The target was the bacterial protein YyaQ: MNVAANKIGLPSGDEINIVNLKAKPEEIGSLRRIKGIYSAYHMDKEHWISVHLGEIEEALLWELVDESFYLTVKK

The starting antibody Fv, numbered sequentially along each chain, was: VH: EVKLEESGGGLVQPGGSMKLSCVASRFPLELLTMNWVRQSPEKGLEWVAQIGKKSYNYATHYAESVKGRFTISRDDSKSSVYLQMNNLRAEDTGIYYCTGGGVFNWGQGTLVTVSA VL: DIVMTQAAPSVPVTPGESVSISCRSSKSLLDPFGFNALYWFLQRPGQSPQLLIYRGSLRKSGVPDRFSGSGSGTAFTLRISRVEAEDVGVYYCMQSREFPHTFGAGTKLELK

Predicted complex (target, then binder):
Amino acid sequence: MNVAANKIGLPSGDEINIVNLKAKPEEIGSLRRIKGIYSAYHMDKEHWISVHLGEIEEALLWELVDESFYLTVKK
Amino acid sequence: EVKLEESGGGLVQPGGSMKLSCVASRFPLELLTMNWVRQSPEKGLEWVAQIGKKSYNYATHYAESVKGRFTISRDDSKSSVYLQMNNLRAEDTGIYYCTGGGVFNWGQGTLVTVSA
Amino acid sequence: DIVMTQAAPSVPVTPGESVSISCRSSKSLLDPFGFNALYWFLQRPGQSPQLLIYRGSLRKSGVPDRFSGSGSGTAFTLRISRVEAEDVGVYYCMQSREFPHTFGAGTKLELK
Repeated sequence: MNVAANKIGLPSGDEINIVNLKAKPEEIGSLRRIKGIYSAYHMDKEHWISVHLGEIEEALLWELVDESFYLTVKK
Repeated sequence: EVKLEESGGGLVQPGGSMKLSCVASRFPLELLTMNWVRQSPEKGLEWVAQIGKKSYNYATHYAESVKGRFTISRDDSKSSVYLQMNNLRAEDTGIYYCTGGGVFNWGQGTLVTVSA
Repeated sequence: DIVMTQAAPSVPVTPGESVSISCRSSKSLLDPFGFNALYWFLQRPGQSPQLLIYRGSLRKSGVPDRFSGSGSGTAFTLRISRVEAEDVGVYYCMQSREFPHTFGAGTKLELK
């Protein structure tokens, strides 16, 4: 997904690529302190984060993707 | 990109014990699944153990050849992962690598030699 | 355990040639989400392994685009176009579909 950066609370109007991932509510605060992880765009901010694909460490991206799949199928 | 540095290898007699350490820098270790992988001329590359991050309740997994003898642990406050190795055998000889983000990043390795 | 087989122990190559390295698994590596749990590594002489390809075909950031992975299920190929001298080393495949994770025996790329 390609969105303007200011739509996820960044100080720029530049277009960025994001993915929305499910995360445990108790971890979202800590995750959002990491460069590349922001408040969810168009998703429930209590259970979702937006991840900036251009900023995020590649290894971390795939850790978060796997966890999001785990949380989504756990239902 | 996370930087991983292993230490603690050396020469040990069969039946002995050794503890390896892996220190992470440039990225928070607490966000990553971590492994130990070893390499020897006889067996090539062999996955040894994995420890998950907090969201996986720090779940551990071991290769059958090391179960009951090796223990993987982590201390996220020290950005460190450990491998406690007990009752060492000659077949445990090899270079031990710490890996982070699954197998995305590898340290330089530390040599373990088990010899009489 | 899933057995990973790299049938060729070595492949001689002239710089500038293209080469393919094969890896087969004893069981499908396709997961429920449509990804192949397969990795390719290069270990250059005197160095630790480095990841080239993950999930069967995704190139790790910083890896030259002359490296590509293909295949699915039980048969996988690493292709190196226009081989360079720095590509010399041993190539390993690995599966993470099941514990224990297992590696192939390696394929050594050698200059003629």

All structures and effects described here were computed rather than measured, so they are plausible but untested predictions.

## Heavy-chain E30R

The first swap, E30R in CDR-H1, was predicted to boost binding greatly. Neither side chain made steady contact with YyaQ, although heavy-chain Y56 gained a contact with target Y70. Trading a negative charge for a positive one may have suited this acidic face of the target from a distance. The mutant became the working design.

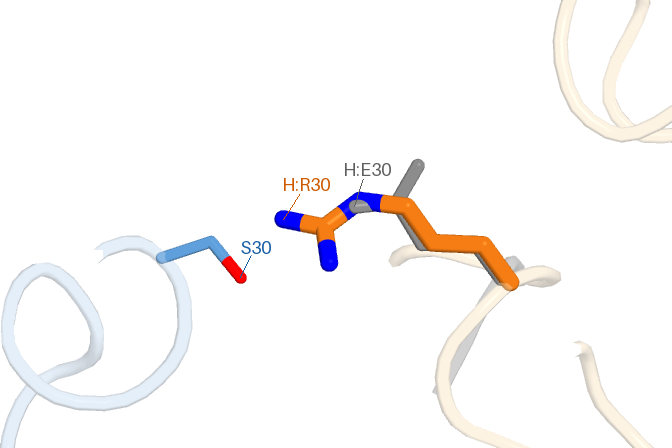
Heavy-chain E30R with target S30, showing the old side chain in gray, the new one in orange and the target in blue. Each close-up shows one of several predicted models, with close polar atoms joined by dashes; the text follows the consensus of the predictions, so the two can differ.

## Heavy-chain F104M and light-chain S61K

Predicted binding improved with heavy-chain F104M in CDR-H3 and light-chain S61K in CDR-L2, and both were kept. Methionine lay against target E58 and A59 as phenylalanine had, while lysine preserved serine's backbone hydrogen bond to E58. Elsewhere, heavy-chain G102 lost its hydrogen bond to target E63, and light-chain F35 left target F69. These contacts did not explain the gain, which could have come from either swap.

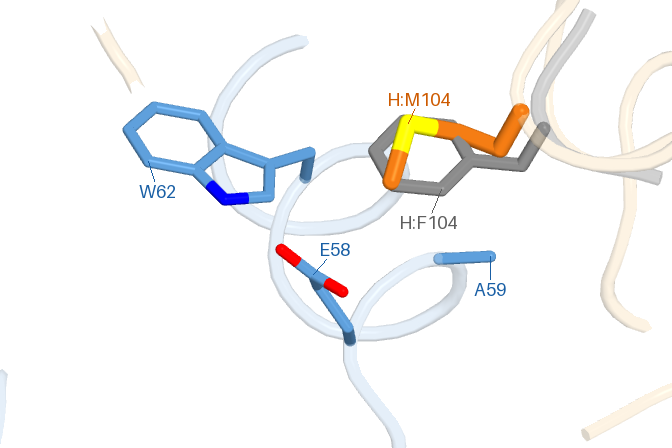
Heavy-chain F104M with target E58, A59 and W62.

## Heavy-chain S55V

In CDR-H2, S55V was predicted to boost binding. Serine had hydrogen-bonded to target E67 and, through its backbone, to K24. Valine instead nestled against K24, E67 and Y70, suggesting that their carbon chains and aromatic ring favored a small nonpolar partner. Heavy-chain Y56 stopped packing against target E67 and light-chain F33 left target V73, but the swap joined the working design.

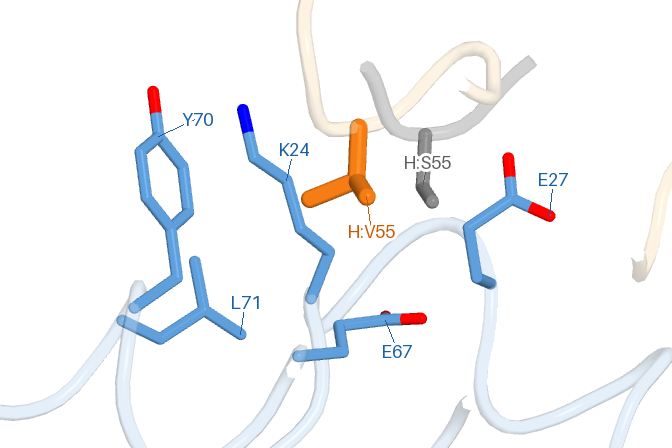
Heavy-chain S55V with target K24, E27, E67, Y70 and L71.

## Heavy-chain T33H

Predicted binding was reduced by T33H in CDR-H1. Histidine kept threonine's backbone and side-chain hydrogen bonds to target E63 and also pressed against it, as did heavy-chain L32 and K53. The ring may have crowded a glutamate that threonine already served well, so threonine stayed.

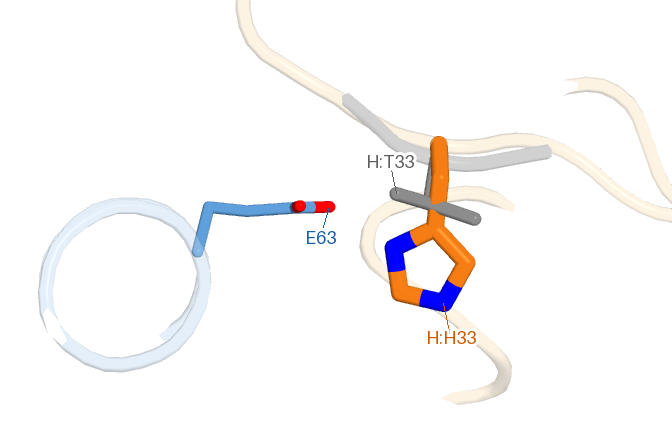
Heavy-chain T33H with target E63.

## Light-chain K60R

The CDR-L2 swap K60R left predicted binding essentially unchanged. Lysine had only grazed target E58, whereas arginine formed a salt bridge with it. Such a pairing can be worth little when water competes for both charges, and the swap was not kept.

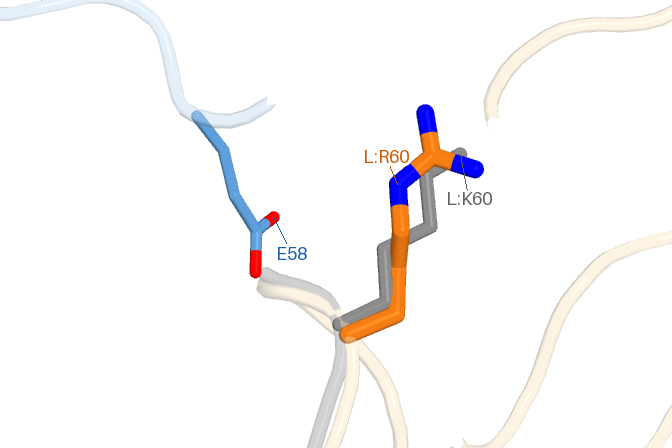
Light-chain K60R with target E58.

## Heavy-chain L31P

L31P in CDR-H1 was predicted to diminish binding sharply. Proline still met target I34 and L60, as leucine had. Heavy-chain F27 also reached I34, and heavy-chain E1 gained a backbone hydrogen bond to target E57. The contacts left the loss unexplained, but proline may have strained the loop or covered this hydrophobic patch less fully. Leucine stayed.

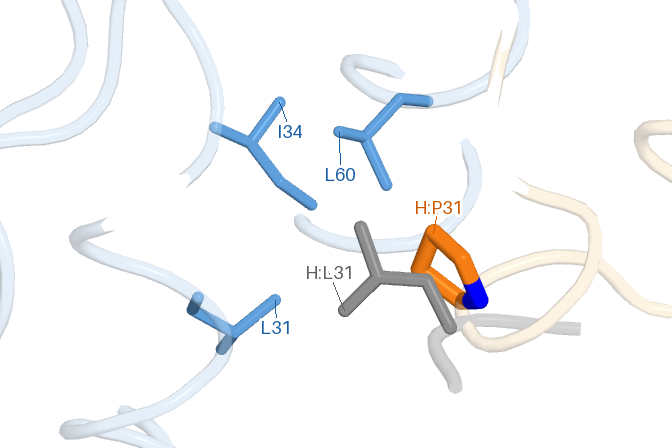
Heavy-chain L31P with the target's own L31, I34 and L60.

## Light-chain K61R

With K61R in CDR-L2, predicted binding held about steady. Arginine retained the backbone hydrogen bond to target E58, leaned against that residue and added a hydrogen bond to the backbone of target I56. Either positive side chain seemed adequate here, and the working design kept lysine.

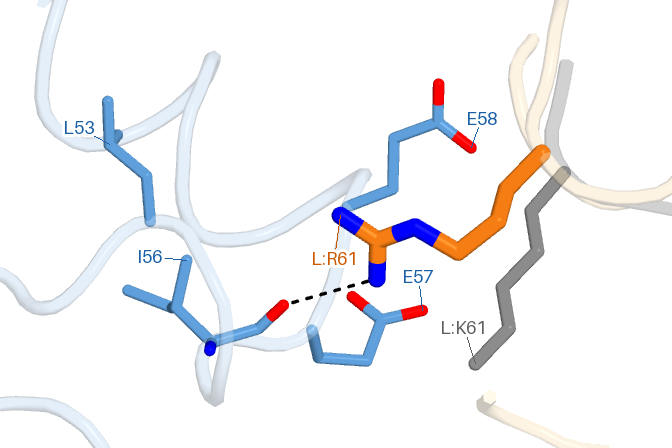
Light-chain K61R with target L53, I56, E57 and E58.

## Heavy-chain V55S and light-chain K60R

Pairing heavy-chain V55S with light-chain K60R reduced predicted binding. Serine recovered its hydrogen bonds to target K24 and E67 but gave up valine's packing against E67 and Y70. Arginine, like lysine, only brushed target E58. Because K60R alone had been neutral, losing valine was the likelier cause. Neither swap was kept.

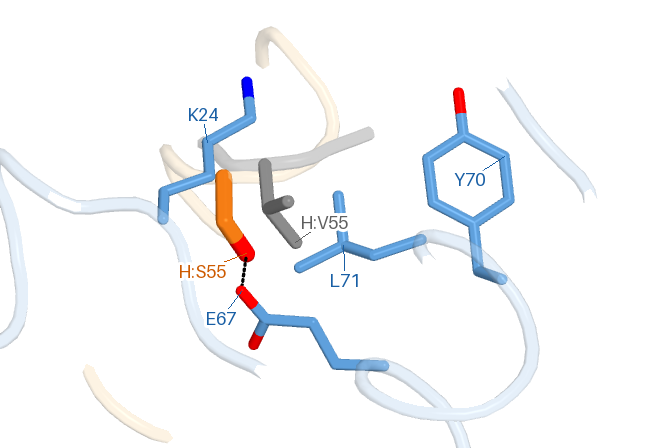
Heavy-chain V55S with target K24, E67, Y70 and L71.

## Light-chain Y54F

Predicted binding was about the same after the framework swap Y54F. Removing the hydroxyl erased the hydrogen bonds to target E58 and W62, while the ring still rested against both. The ring therefore appeared to matter more than its polar tip. Tyrosine remained in the working design.

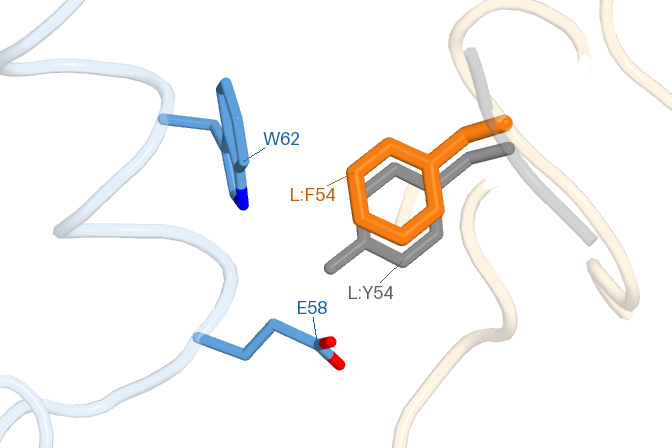
Light-chain Y54F with target E58 and W62.

## Heavy-chain V55Y

The CDR-H2 mutant V55Y was predicted to diminish binding greatly and was dropped. Tyrosine kept valine's contacts with target K24, E67 and Y70 and added hydrogen bonds to K24 and the E67 backbone. Its neighbor, heavy-chain Y56, now leaned on E67 but lost its own bond to that backbone and its contact with Y70. The bulky newcomer seemed to have displaced a useful neighbor.

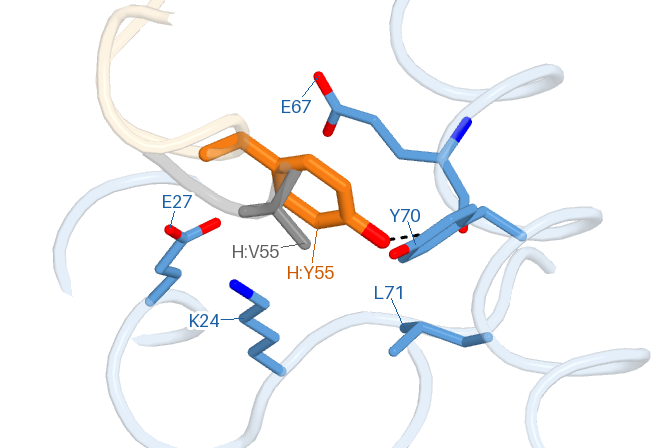
Heavy-chain V55Y with target K24, E27, E67, Y70 and L71.

## Heavy-chain L31P and light-chain K60R

Together, heavy-chain L31P and light-chain K60R greatly reduced predicted binding, and both were discarded. Proline held on to target L60 but lost I34, which heavy-chain F27 and P28 now touched. Heavy-chain Y56 lost its hydrogen bond to target E67, and the arginine scarcely reached target E58. Given the single mutants, proline was probably responsible.

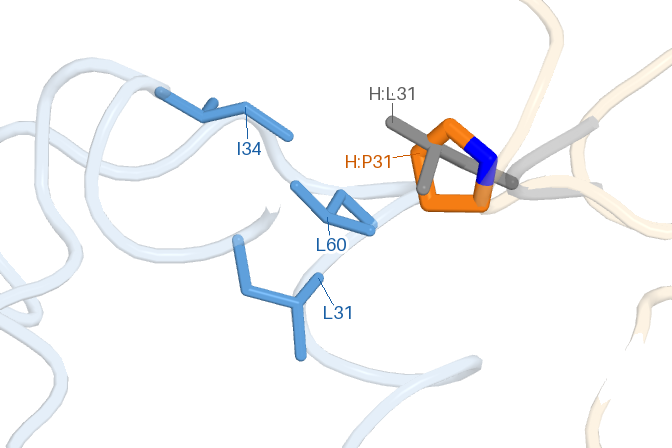
Heavy-chain L31P in the double mutant, with target L31, I34 and L60.

## Heavy-chain M104Y and light-chain R55N

Predicted binding fell steeply with heavy-chain M104Y and light-chain R55N, so neither was kept. Methionine had contacted target E58 and A59, while the CDR-L2 arginine had lain against target W62 and formed a salt bridge with D66. The mutant could not be placed reliably on YyaQ, leaving its contacts unknown. Added bulk, lost charge or both could have been at fault.

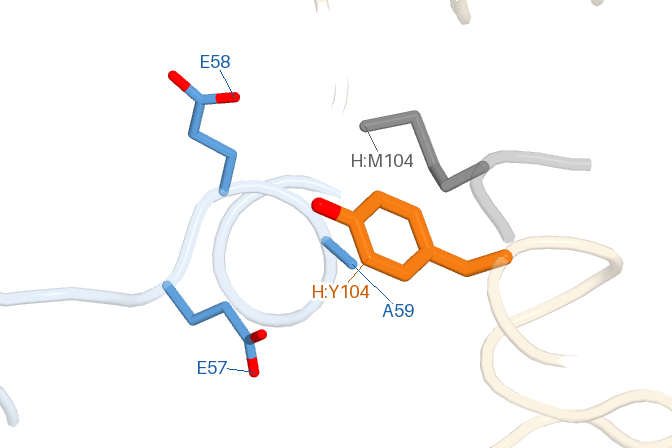
Heavy-chain M104Y with target E57, E58 and A59.

## Heavy-chain M104F and light-chain K61S

Restoring the starting residues through heavy-chain M104F and light-chain K61S was predicted to diminish binding markedly. Phenylalanine still touched target E58 and A59, and serine kept the backbone hydrogen bond to E58, so the contacts offered no explanation. Methionine's flexibility or lysine's charge may have mattered, but these swaps were never separated. Methionine and lysine both stayed.

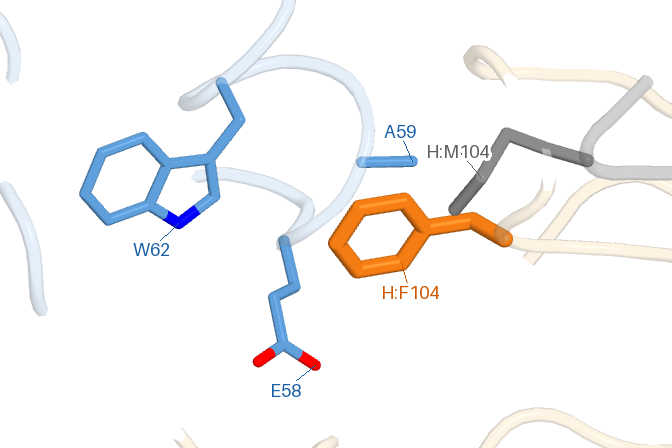
Heavy-chain M104F with target E58, A59 and W62.

## Light-chain F33Y and Y54R

Combining F33Y in CDR-L1 with Y54R in the framework sharply reduced predicted binding. The new tyrosine kept target F69 and reached V73. Arginine stayed against target W62 and formed a salt bridge with D66, but abandoned E58 and the hydrogen bond to W62. Light-chain F35 and R55 also lost W62. Disrupted packing around that tryptophan was a plausible cause, though neither swap was tested alone. Both were dropped.

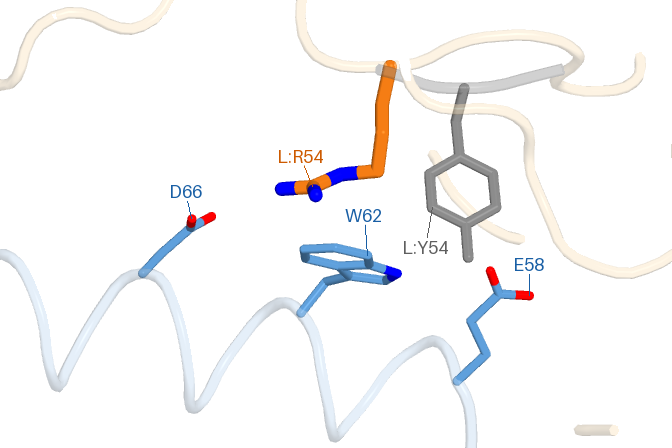
Light-chain Y54R with target E58, W62 and D66.

## Heavy-chain V55F and G101V

V55F in CDR-H2 with G101V in CDR-H3 was predicted to diminish binding. Phenylalanine extended the contacts at position 55 to target E27 and L71, and the new valine pressed on target A59 and E63, which glycine had hardly touched. However, heavy-chain K53 lost its salt bridge to E63, and heavy-chain Y56 its hydrogen bond to target E67. Either larger residue might have unsettled its neighbors, and neither was kept.

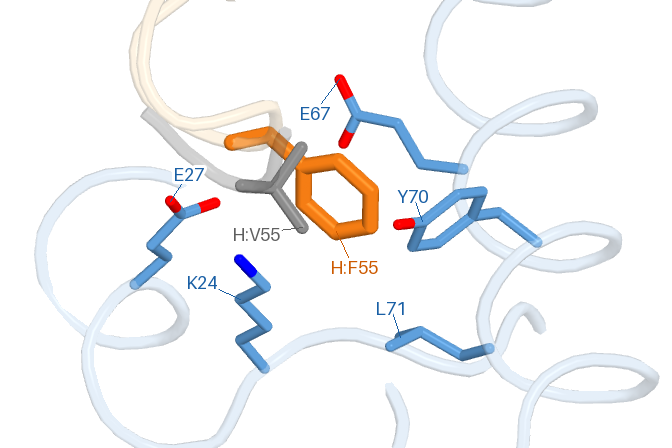
Heavy-chain V55F with target K24, E27, E67, Y70 and L71.

## Heavy-chain G102V and light-chain Y54W

Predicted binding was much reduced by heavy-chain G102V in CDR-H3 plus light-chain Y54W. Where glycine had skimmed target E63, valine contacted W62 and E63 and made a backbone hydrogen bond to the latter. The new tryptophan kept only tyrosine's packing against target W62. Meanwhile, light-chain F35 and R55 lost W62, and heavy-chain L31 lost target I34. The pair may have overfilled the space around W62 and was set aside.

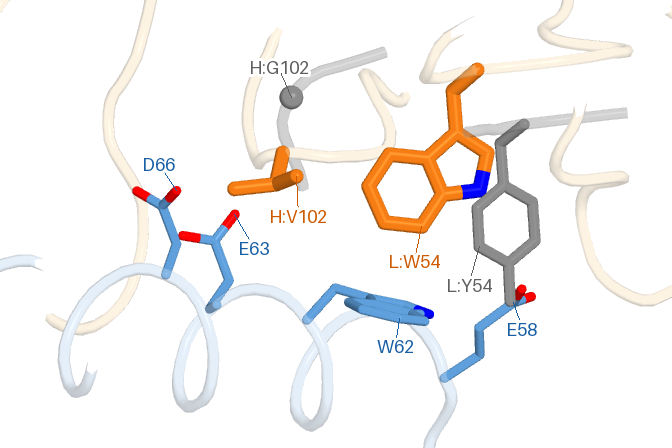
Light-chain Y54W and heavy-chain G102V with target E58, W62, E63 and D66.

## Heavy-chain Y56N

Y56N in CDR-H2 reduced predicted binding. Tyrosine had rested against target Y70 and hydrogen-bonded to the backbone of E67, whereas asparagine made only glancing contact with E67. Heavy-chain K53 also lost its salt bridge to that glutamate. The shorter side chain apparently lacked the necessary reach, so tyrosine stayed.

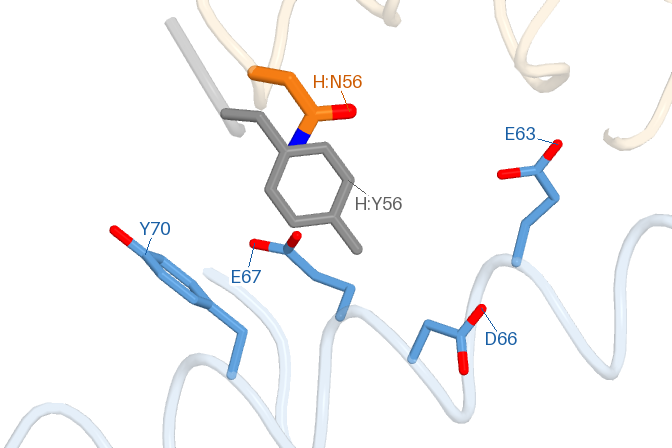
Heavy-chain Y56N with target E63, D66, E67 and Y70.

## Heavy-chain G101T

The CDR-H3 swap G101T was predicted to diminish binding. Threonine sat against target A59 and E63, which glycine had only brushed, and added a hydrogen bond to E63. The extra contacts did not account for the decline. Consistent with the mutant carrying G101V, the loop may have needed glycine's small size or backbone freedom, and glycine was retained.

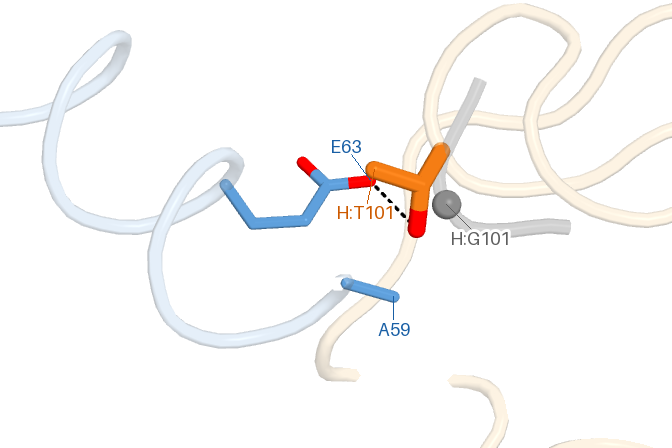
Heavy-chain G101T with target A59 and E63.

## What the predictions favored

The best design carried heavy-chain E30R, S55V and F104M with light-chain S61K. Its predicted binding was greatly improved over the start, with moderate confidence in the modelled interface.

Its sequence was: VH: EVKLEESGGGLVQPGGSMKLSCVASRFPLRLLTMNWVRQSPEKGLEWVAQIGKKVYNYATHYAESVKGRFTISRDDSKSSVYLQMNNLRAEDTGIYYCTGGGVMNWGQGTLVTVSA VL: DIVMTQAAPSVPVTPGESVSISCRSSKSLLDPFGFNALYWFLQRPGQSPQLLIYRGSLRKKGVPDRFSGSGSGTAFTLRISRVEAEDVGVYYCMQSREFPHTFGAGTKLELK

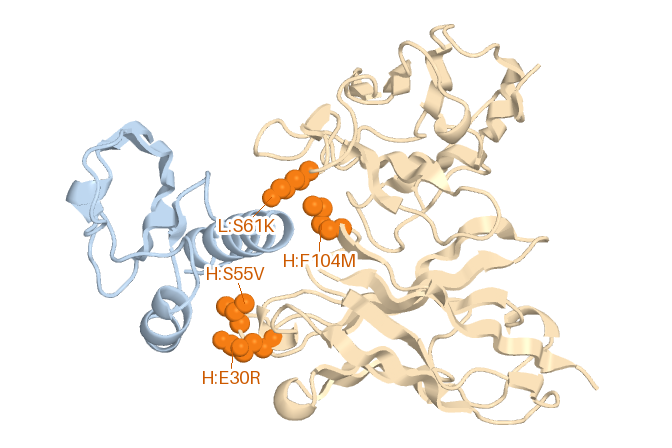
The final complex, with YyaQ in pale blue, the antibody in pale orange and side chains that differ from the start as orange spheres.

The predictions favored a binder that gripped YyaQ's acidic, aromatic helix from E58 to Y70 with positive charges and well-fitted nonpolar groups. Heavy-chain K53 paired with target E63 and E67, and light-chain R55 with target D66. Arginine at heavy-chain 30 helped without steady contact, while heavy-chain M104 and light-chain K61 were favored as a pair near target E58.

Around target W62, the favored arrangement was tyrosine or phenylalanine at light-chain 54, supported by light-chain F35, R55 and L58. Farther along, light-chain F33 met target F69, and target Y70 suited a compact nonpolar residue at heavy-chain 55 beside tyrosine at 56. Heavy-chain L31 covered target I34 and L60, and the small, polar heavy-chain T33 hydrogen-bonded to target E63.

The predictions disfavored proline at heavy-chain 31, aromatic rings at heavy-chain 55 and added bulk at heavy-chain 33 or 101, along with combinations that disturbed the packing around target W62. Above all, they disfavored new contacts that came at the expense of those the neighbors already made.